# Fitting an antibody to an archaeal HEAT repeat protein

The surface this antibody Fv covers lies mainly near the amino terminus of an archaeal HEAT repeat domain-containing protein. It consists of a short loop and neighboring helices rich in arginine and lysine.

Target: MADSLDGVLDLGLPSGRKALQFLKRAYSAGVDNMVNHYITDKILAESGHSFQIGSSDPHMRKIASWLLSEHLERVGYLIPRLWKRNGREDMKLVGLLIANIEGDPWGRLLKLLRKTETMEVVLEIAEEIKRGGRNIPSAEYLLSWTNSKITHQAVMLIASLSMKPELRELVTAAPGGGELFERIRSRALQG

Starting antibody: VH: QVQLKQSGAELMKPGASVKISCKATGYTFTNYIMEWVKQRPGHGLEWIGEIDPEEDLINYNEKFKGKATLTADTSSNTAYMQLSSLTSEDSAVYYCARGPDDDPTTPYTGAFDFWGQGTSVTVSS VL: DIQLTQSPASLSASVGETVTITCRASGNIAGILAWYQQKQGKSPQLLVYNANTLEDGVPSRFSGSGSGTQYSLKINSLQPEDFGNYYCQHSVSNVVTFGGGTKLELK

Structure prediction before any mutation:
Amino acid sequence: MADSLDGVLDLGLPSGRKALQFLKRAYSAGVDNMVNHYITDKILAESGHSFQIGSSDPHMRKIASWLLSEHLERVGYLIPRLWKRNGREDMKLVGLLIANIEGDPWGRLLKLLRKTETMEVVLEIAEEIKRGGRNIPSAEYLLSWTNSKITHQAVMLIASLSMKPELRELVTAAPGGGELFERIRSRALQG
Amino acid sequence: QVQLKQSGAELMKPGASVKISCKATGYTFTNYIMEWVKQRPGHGLEWIGEIDPEEDLINYNEKFKGKATLTADTSSNTAYMQLSSLTSEDSAVYYCARGPDDDPTTPYTGAFDFWGQGTSVTVSS
Amino acid sequence: DIQLTQSPASLSASVGETVTITCRASGNIAGILAWYQQKQGKSPQLLVYNANTLEDGVPSRFSGSGSGTQYSLKINSLQPEDFGNYYCQHSVSNVVTFGGGTKLELK
């Protein structure tokens, strides 16, 4: 039997880089996911993430809440390292964390972006930031992030979450992406 | 081939200091935490502390704070432990061991997968 | 801090016998437990991690089990090379704890 998430979290967060391996153990706690691990390994080869365990949304929110309530001082250390590790659950956790800490979550997201990130992850995090009550940035703010292809595409995804007329031009102007990206752009322009 | 090669046996006088080296080969030194363990004759294994050579982050067993000092030299892939103010209680075999890494494909285990051959320190009475 | 209590402290057995060594934690360690073998005059070697996962190259006659606070190492059909000392170990929250050890001797 796998140990419960509460049992794992009660062990406490180890210092330094050990925290990353500990969180990976927490992702799979309390779940028999042998089949998920096998499927995840195959999906992983195709997705570019270092792992994808298939942890549920409530499970990941519990881990994020624990970090925010018990280990807030460690969150700034964790965010860039989770992003670099590039597990699918790492990306989910980073989104949950940046949406709930002080400061500018949009700038944090945009600074993390690399060419290997999927646009689905960027949209997921942008939606989480919005859900946390953080307004979509002004057009002027978003325009300052259009100097590279990847951040300009992210600007499109962020702008697509708003129906404000001044942001529609940003949705239109962004460089083209893959099929999912263009579907998102089309839907945003229809409204 | 992972190998941890420790410096040779030391015969020391009370009150002196000794510095034990642990040279790592066969893996990326900065990807792993280095652990240090004490074993006195007739006693079990006792954890001294650990060092993350990439972040220069050190954790000590409270019993060894002030006794042991851990350092690492990433240019030579060598970890060091210095023992100060030696007494007969410090006579033991000391091991370095490779601890956790941040390999994204492995979960946390807390286990030590490779150990050095040990360094015998004898403090004359 | 978590403390690990191994039992028995020593054990005599013959080649071919099956033995079990136990490790009890003072609190729940969520399966984060390793077992080491140390032969006379040698450094410890990892046998089992995560309570029940064999390290590569360890013979299948070794098995680990347990959860919560109670853990065991079982050695089926003892071989001459299995005699020596065995230690359990837990590590989390920047503290590493070893059990007191079990000496396995040839009867």

All structures, and all judgments of whether binding rises, falls or holds, come from computation rather than measurement. H: and L: mark the antibody's heavy and light chains; unprefixed residues belong to the target. Numbering is sequential along each chain. Each design is built on and compared with the baseline, the best design so far.

## Design 1

The mutations are H:Thr30Leu + H:Asp101Lys + H:Tyr108Leu. Initially, the H:Thr30 backbone hydrogen-bonds to Arg17, and H:Asp101 bonds to Gln21. H:Tyr108 rests against Lys18, Gln21 and Phe22, its backbone bonding to Gln21 and Arg25.

The predicted effect is strongly negative, and the baseline stays. No reliable binding geometry emerges. Replacing an acid with lysine beside a basic surface may be costly, but the mutations cannot be separated.

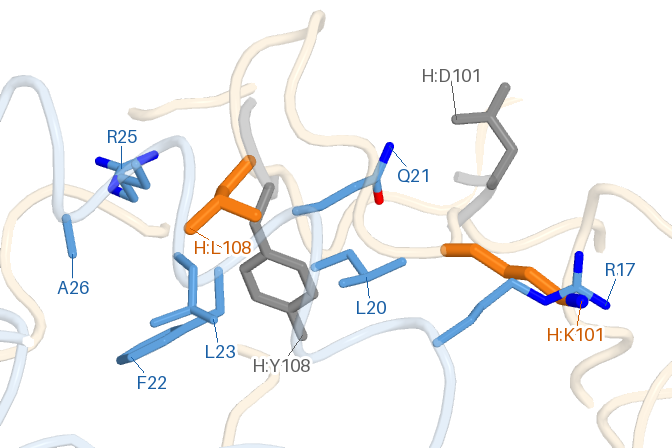
H:Tyr108Leu and H:Asp101Lys are overlaid on the earlier pose near Arg17, Gln21 and Arg25, with old side chains gray, new ones orange and target residues blue. In every panel, a dashed line is a polar contact in that particular model; the text follows the consensus of the predictions, so the two can differ.

## Design 2

In H:Leu57Thr + H:Asn59Trp + L:Ala30Asp, both original heavy-chain residues meet Ser15, the leucine by packing and the asparagine by a hydrogen bond. L:Ala30 lies against Asp3, Val8 and Leu11, with a backbone bond to Arg25.

The calculation heavily disfavors the set, which is dropped. Its placement is too uncertain to assign contacts. Tryptophan may crowd Ser15, and the new aspartate may suit neither Asp3 nor its hydrophobic neighbors.

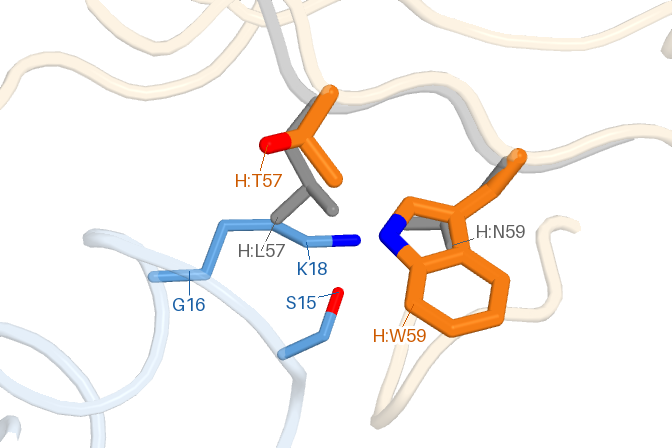
H:Asn59Trp and H:Leu57Thr are superimposed on the earlier pose beside Ser15, Gly16 and Lys18.

## Design 3

Next comes H:Leu57Ile + H:Pro107Ala + L:Ser91Asp. H:Leu57 packs against Ser15 and H:Pro107 against Arg25, while L:Ser91 has no consistent partner.

This combination is predicted to improve binding and becomes the baseline. L:Asp91 forms a salt bridge with Lys18, while H:Ile57 and H:Ala107 only graze the target. L:Asn94 loses its bond to Lys18, and L:Val92 leaves Phe22. The new charge pair plausibly outweighs these losses, though it is not tested alone here.

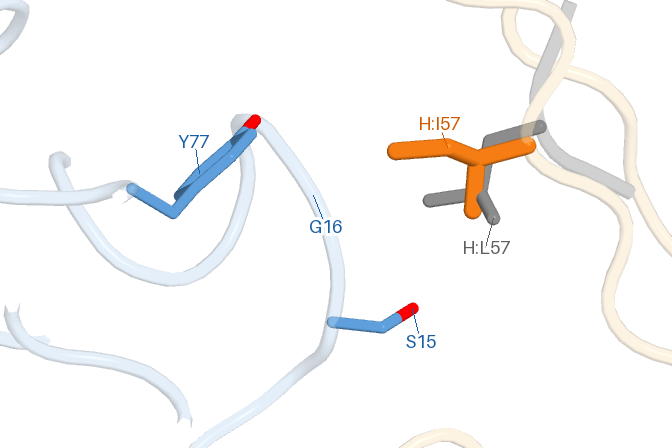
H:Leu57Ile is shown with Ser15, Gly16 and Tyr77.

## Design 4

The single mutation H:Asp101Gly removes a side chain that, like its backbone, hydrogen-bonds to Gln21.

The design comes out ahead in the prediction, and glycine is carried forward. The backbone bond survives, and elsewhere L:Asn28 gains a bond to the Gly7 backbone. The side-chain bond appears dispensable; glycine may let the third heavy-chain loop settle more comfortably.

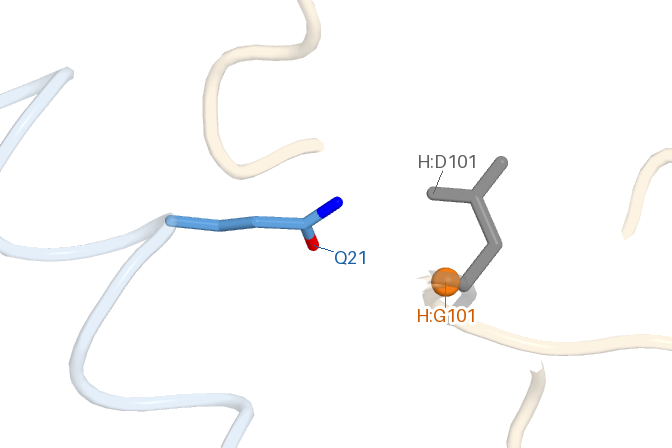
H:Asp101Gly is shown beside Gln21.

## Design 5

H:Asp102Lys + H:Thr109Arg + L:Ser93Arg introduces three positive charges. In the baseline, H:Asp102 pairs with Arg17, H:Thr109 brushes Arg25, and L:Ser93 bonds to the Leu11 backbone.

The variant underperforms badly in silico and is discarded. H:Lys102 sits close to Arg17 and Lys84, so repulsion probably replaces attraction. H:Arg109 finds no lasting partner. L:Arg93 packs against Leu11 and bonds to it backbone to backbone, but the light chain loses contacts with Gly7 and Val8.

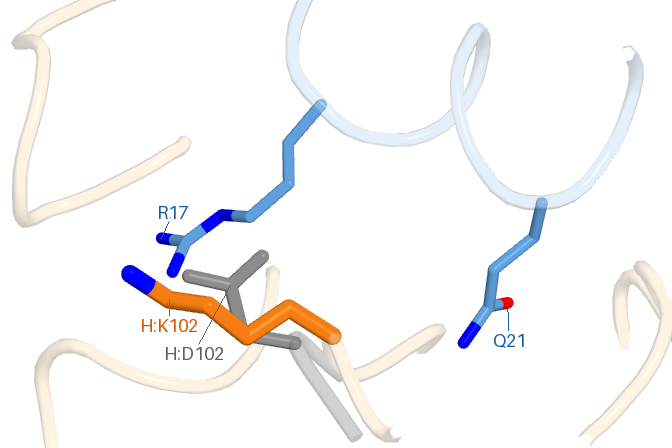
H:Asp102Lys is shown with Arg17 and Gln21.

## Design 6

Here the mutations are H:Gly99Ser + H:Pro100Met + L:Ser93Asn. H:Gly99 makes no regular contact, H:Pro100 lies against Lys18, and L:Ser93 bonds to the Leu11 backbone.

The predicted effect is positive, and all three enter the baseline. H:Ser99 lightly touches Lys18, H:Met100 skims Gln21, and L:Asn93 makes a backbone bond with Leu11. The benefit may be indirect: H:Glu35 gains a salt bridge with Lys18, and H:Tyr108 now packs against Arg25. In exchange, H:Asp102 loses its bridge to Arg17 and H:Pro104 leaves Arg85.

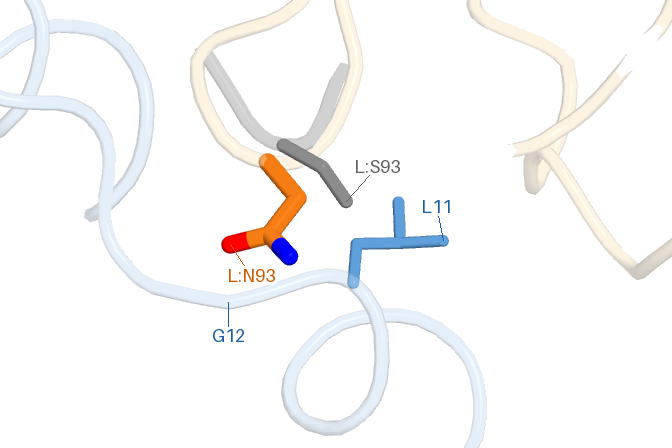
L:Ser93Asn is shown next to Leu11 and Gly12.

## Design 7

L:Asp91Met replaces the aspartate paired with Lys18 by a neutral, hydrophobic residue.

The mutation is predicted to impair binding, so aspartate stays. Methionine makes only glancing contact with Pro14, and the L:Asn28 bond to Gly7 disappears. Because this mutation stands alone, it supports the inference that the charge pair with Lys18 contributed in Design 3.

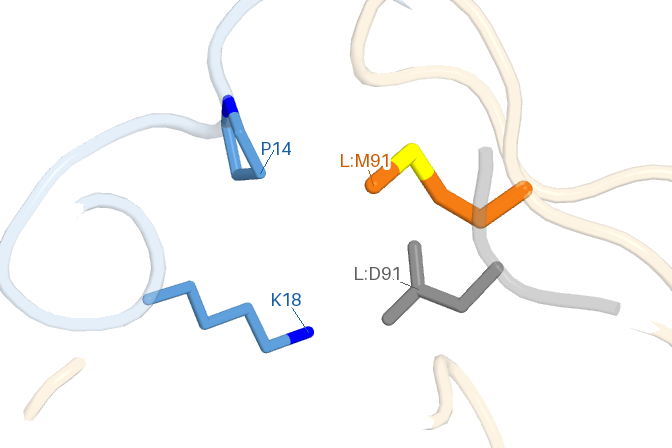
L:Asp91Met is shown with Pro14 and Lys18.

## Design 8

The set is H:Asp52Tyr + H:Asp102Trp + L:Asn94Asp. H:Asp52 pairs with Arg17, while H:Asp102 now pairs with Arg85 and touches Gln21. L:Asn94 packs against Pro14 and Ser15 and hydrogen-bonds to the latter.

It comes out behind in the prediction and is not kept. H:Tyr52 bonds to Ser15 and covers Gly16 and Lys18, H:Trp102 lies against Arg17, Lys18 and Leu20, and L:Asp94 preserves the asparagine's contacts. Although H:Glu55 picks up Arg17, both replaced acids lose their salt bridges, as does H:Glu35. Aromatic packing apparently fails to repay the lost charge pairing.

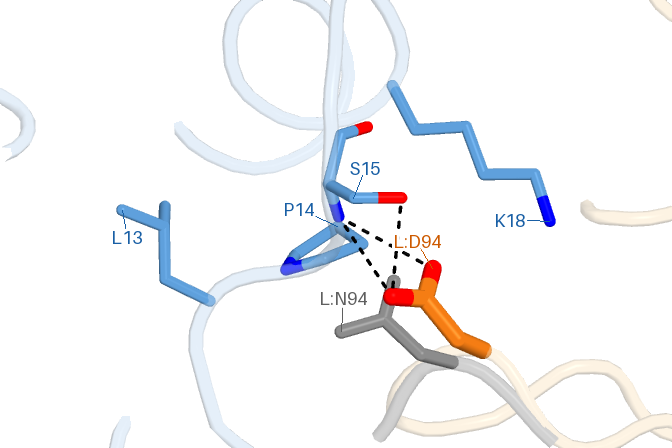
L:Asn94Asp is shown among Leu13, Pro14, Ser15 and Lys18.

## Design 9

In H:Gly101Gln + L:Val92Pro + L:Asn94Arg, the original glycine by now only brushes Gln21. L:Val92 packs against Leu11, and L:Asn94 holds Pro14 and Ser15.

The predicted effect is sharply negative, leaving the baseline unchanged. H:Gln101 adds no firm contact, L:Pro92 merely skims the target, and L:Arg94 has no stable partner. Losing the grip on Leu11 and Ser15 is a likely cause. Aspartate retained the bonds at L:94, suggesting that a short polar side chain fits there.

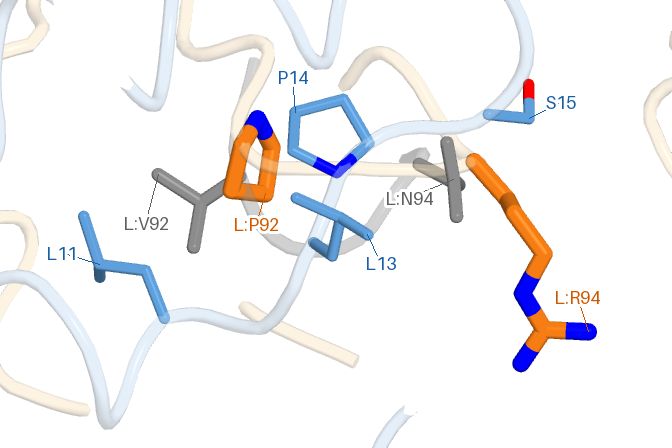
L:Asn94Arg and L:Val92Pro are shown with Leu11, Pro14 and Ser15.

## Design 10

H:Tyr32Asp + H:Asp52Glu + H:Tyr108Ser alters each heavy-chain binding loop. H:Tyr32 grazes Arg17, and H:Asp52 pairs with it. H:Tyr108 spans Pro14, Lys18, Gln21, Phe22 and Arg25.

The calculation strongly disfavors this design, and it is set aside. H:Ser108 scarcely reaches Gln21, and H:Asp32 has no steady partner. H:Glu52 bonds to Tyr77 and the Arg17 backbone but forms no salt bridge, while H:Glu55 loses Tyr77. New charge pairs appear elsewhere, yet probably cannot offset these losses, particularly the tyrosine's broad packing.

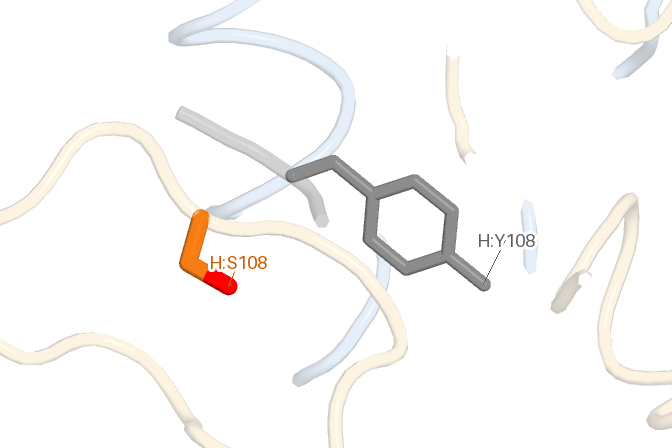
H:Tyr108Ser is shown with the old antibody overlaid on the new pose and no target residue near enough to draw.

## Design 11

The mutations are H:Pro53Glu + H:Ala107Leu + L:Val92Trp. H:Pro53 lightly touches Arg17, H:Ala107 sits against Lys24 and Arg25, and L:Val92 meets Leu11.

Binding is predicted to be greatly impaired, and none is retained. H:Glu53 finds no partner, H:Leu107 keeps only Lys24, and L:Trp92 still packs against Leu11. The bond to Gly7 is lost. These modest shifts do not explain so large a decline, though added bulk or the loss of proline could distort the loops.

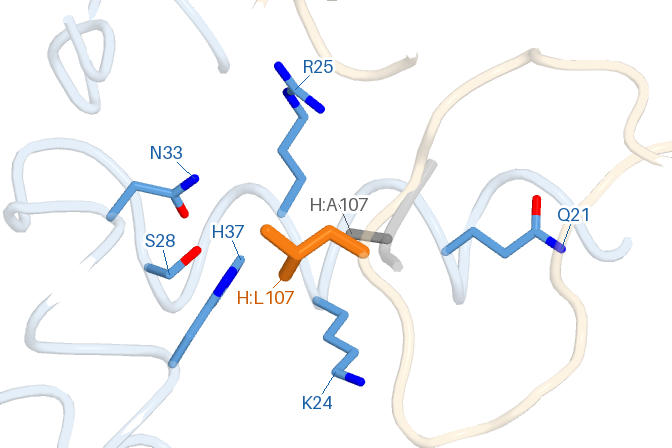
H:Ala107Leu is shown near Gln21, Lys24 and Arg25.

## Design 12

H:Glu54Asn + H:Ile57Glu + H:Tyr108Leu revisits a mutation from Design 1. In the baseline, H:Glu54 grazes Arg17, H:Ile57 grazes Gly16 and Tyr77, and H:Tyr108 packs across the patch around Phe22.

The predicted effect is roughly neutral, so the baseline stands. H:Leu108 keeps the backbone bonds and the packing against Lys18, Gln21 and Phe22. H:Glu57 bonds to Ser15 and Gly16, while H:Asn54 remains peripheral. Leucine thus seems tolerable at H:108 and may not have caused the decline in Design 1, although the new glutamate could mask a cost.

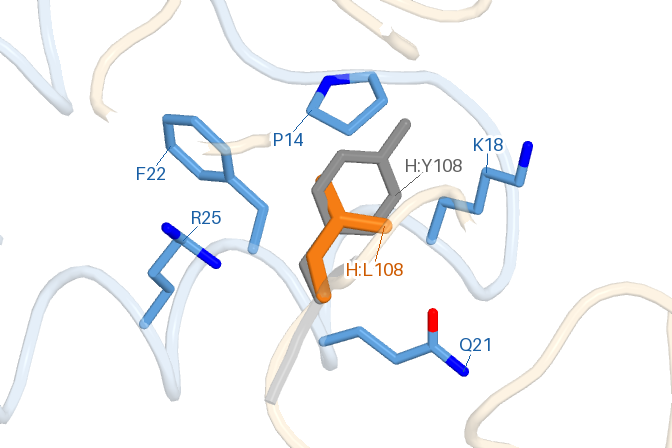
H:Tyr108Leu is shown with Pro14, Lys18, Gln21, Phe22 and Arg25.

## Design 13

In H:Glu55Arg + L:Gly31Met + L:Asp91Thr, the original H:Glu55 pairs with Arg81 and both packs against and bonds to Tyr77. The L:Gly31 backbone bonds to Arg25, and L:Asp91 pairs with Lys18.

The design falls far behind in the prediction and is dropped. The complex cannot be modelled with confidence. Removing both acids and putting arginine near Arg81 probably undermines the charge match, and methionine may not fit where glycine did.

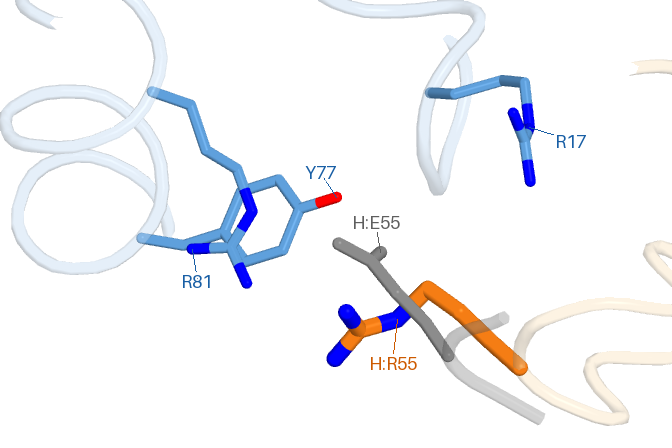
H:Glu55Arg is shown with Arg17, Tyr77 and Arg81.

## Design 14

The combination is H:Tyr32His + H:Ile33Val + H:Asp103Thr. H:Tyr32 brushes Arg17, H:Ile33 packs against Lys18, and the H:Asp103 backbone bonds to Lys24.

It outperforms the baseline in silico and replaces it. H:Val33 packs against both Arg17 and Lys18, H:His32 remains marginal, and H:Thr103 has no persistent contact. H:Ala107 gains a backbone bond to Arg25, while backbone bonds from H:Pro104 to Lys24 and H:Tyr108 to Gln21 disappear. The smaller valine may allow a closer fit, but no single mutation can be credited.

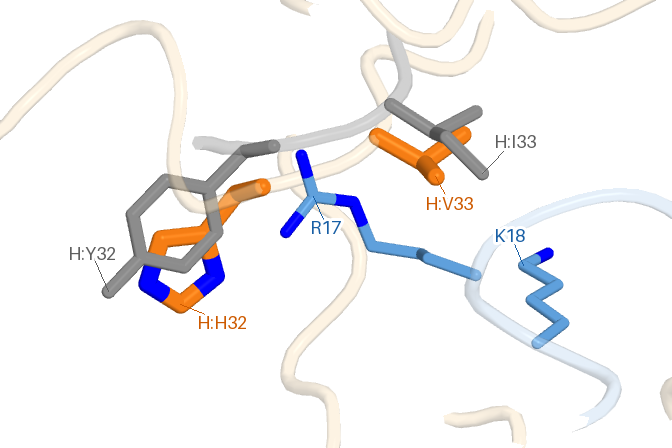
H:Ile33Val and H:Tyr32His are shown beside Arg17 and Lys18.

## What the target asks of a binder

Design 14 is the best overall, combining the mutations of Designs 3, 4, 6 and 14. Its interface is modelled with confidence, and it is predicted to bind far better than the starting antibody.

Final antibody: VH: QVQLKQSGAELMKPGASVKISCKATGYTFTNHVMEWVKQRPGHGLEWIGEIDPEEDIINYNEKFKGKATLTADTSSNTAYMQLSSLTSEDSAVYYCARSMGDTPTTAYTGAFDFWGQGTSVTVSS VL: DIQLTQSPASLSASVGETVTITCRASGNIAGILAWYQQKQGKSPQLLVYNANTLEDGVPSRFSGSGSGTQYSLKINSLQPEDFGNYYCQHDVNNVVTFGGGTKLELK

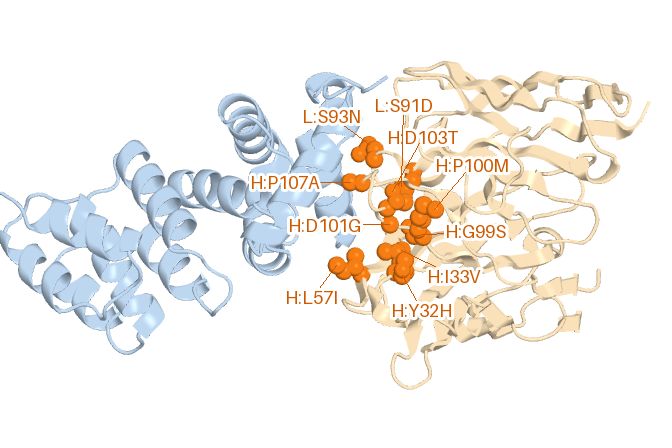
The final complex shows the target in pale blue, the antibody in pale orange and side chains that differ from the start as orange spheres.

The predictions favor acids placed directly against the target's positive charges: H:Glu35, H:Glu50 and L:Asp91 around Lys18, H:Asp52 and H:Glu54 at Arg17, and H:Glu55 at Arg81. Of these, only L:Asp91 is tested alone. Placement appears to matter more than net charge, since acids at H:32 and H:53 find no partner.

They also favor a large hydrophobic side chain at H:108 against Phe22, compact nonpolar residues at L:30 and L:92 against Leu11, and short polar residues at H:59 and L:94 for Ser15. Small residues appear to suit H:33, H:101 and H:107.

The changes to avoid, judging mostly from combined mutations, are adding lysine or arginine near this basic surface, trading salt bridges for hydrophobic bulk, and shrinking H:108 to a small polar residue.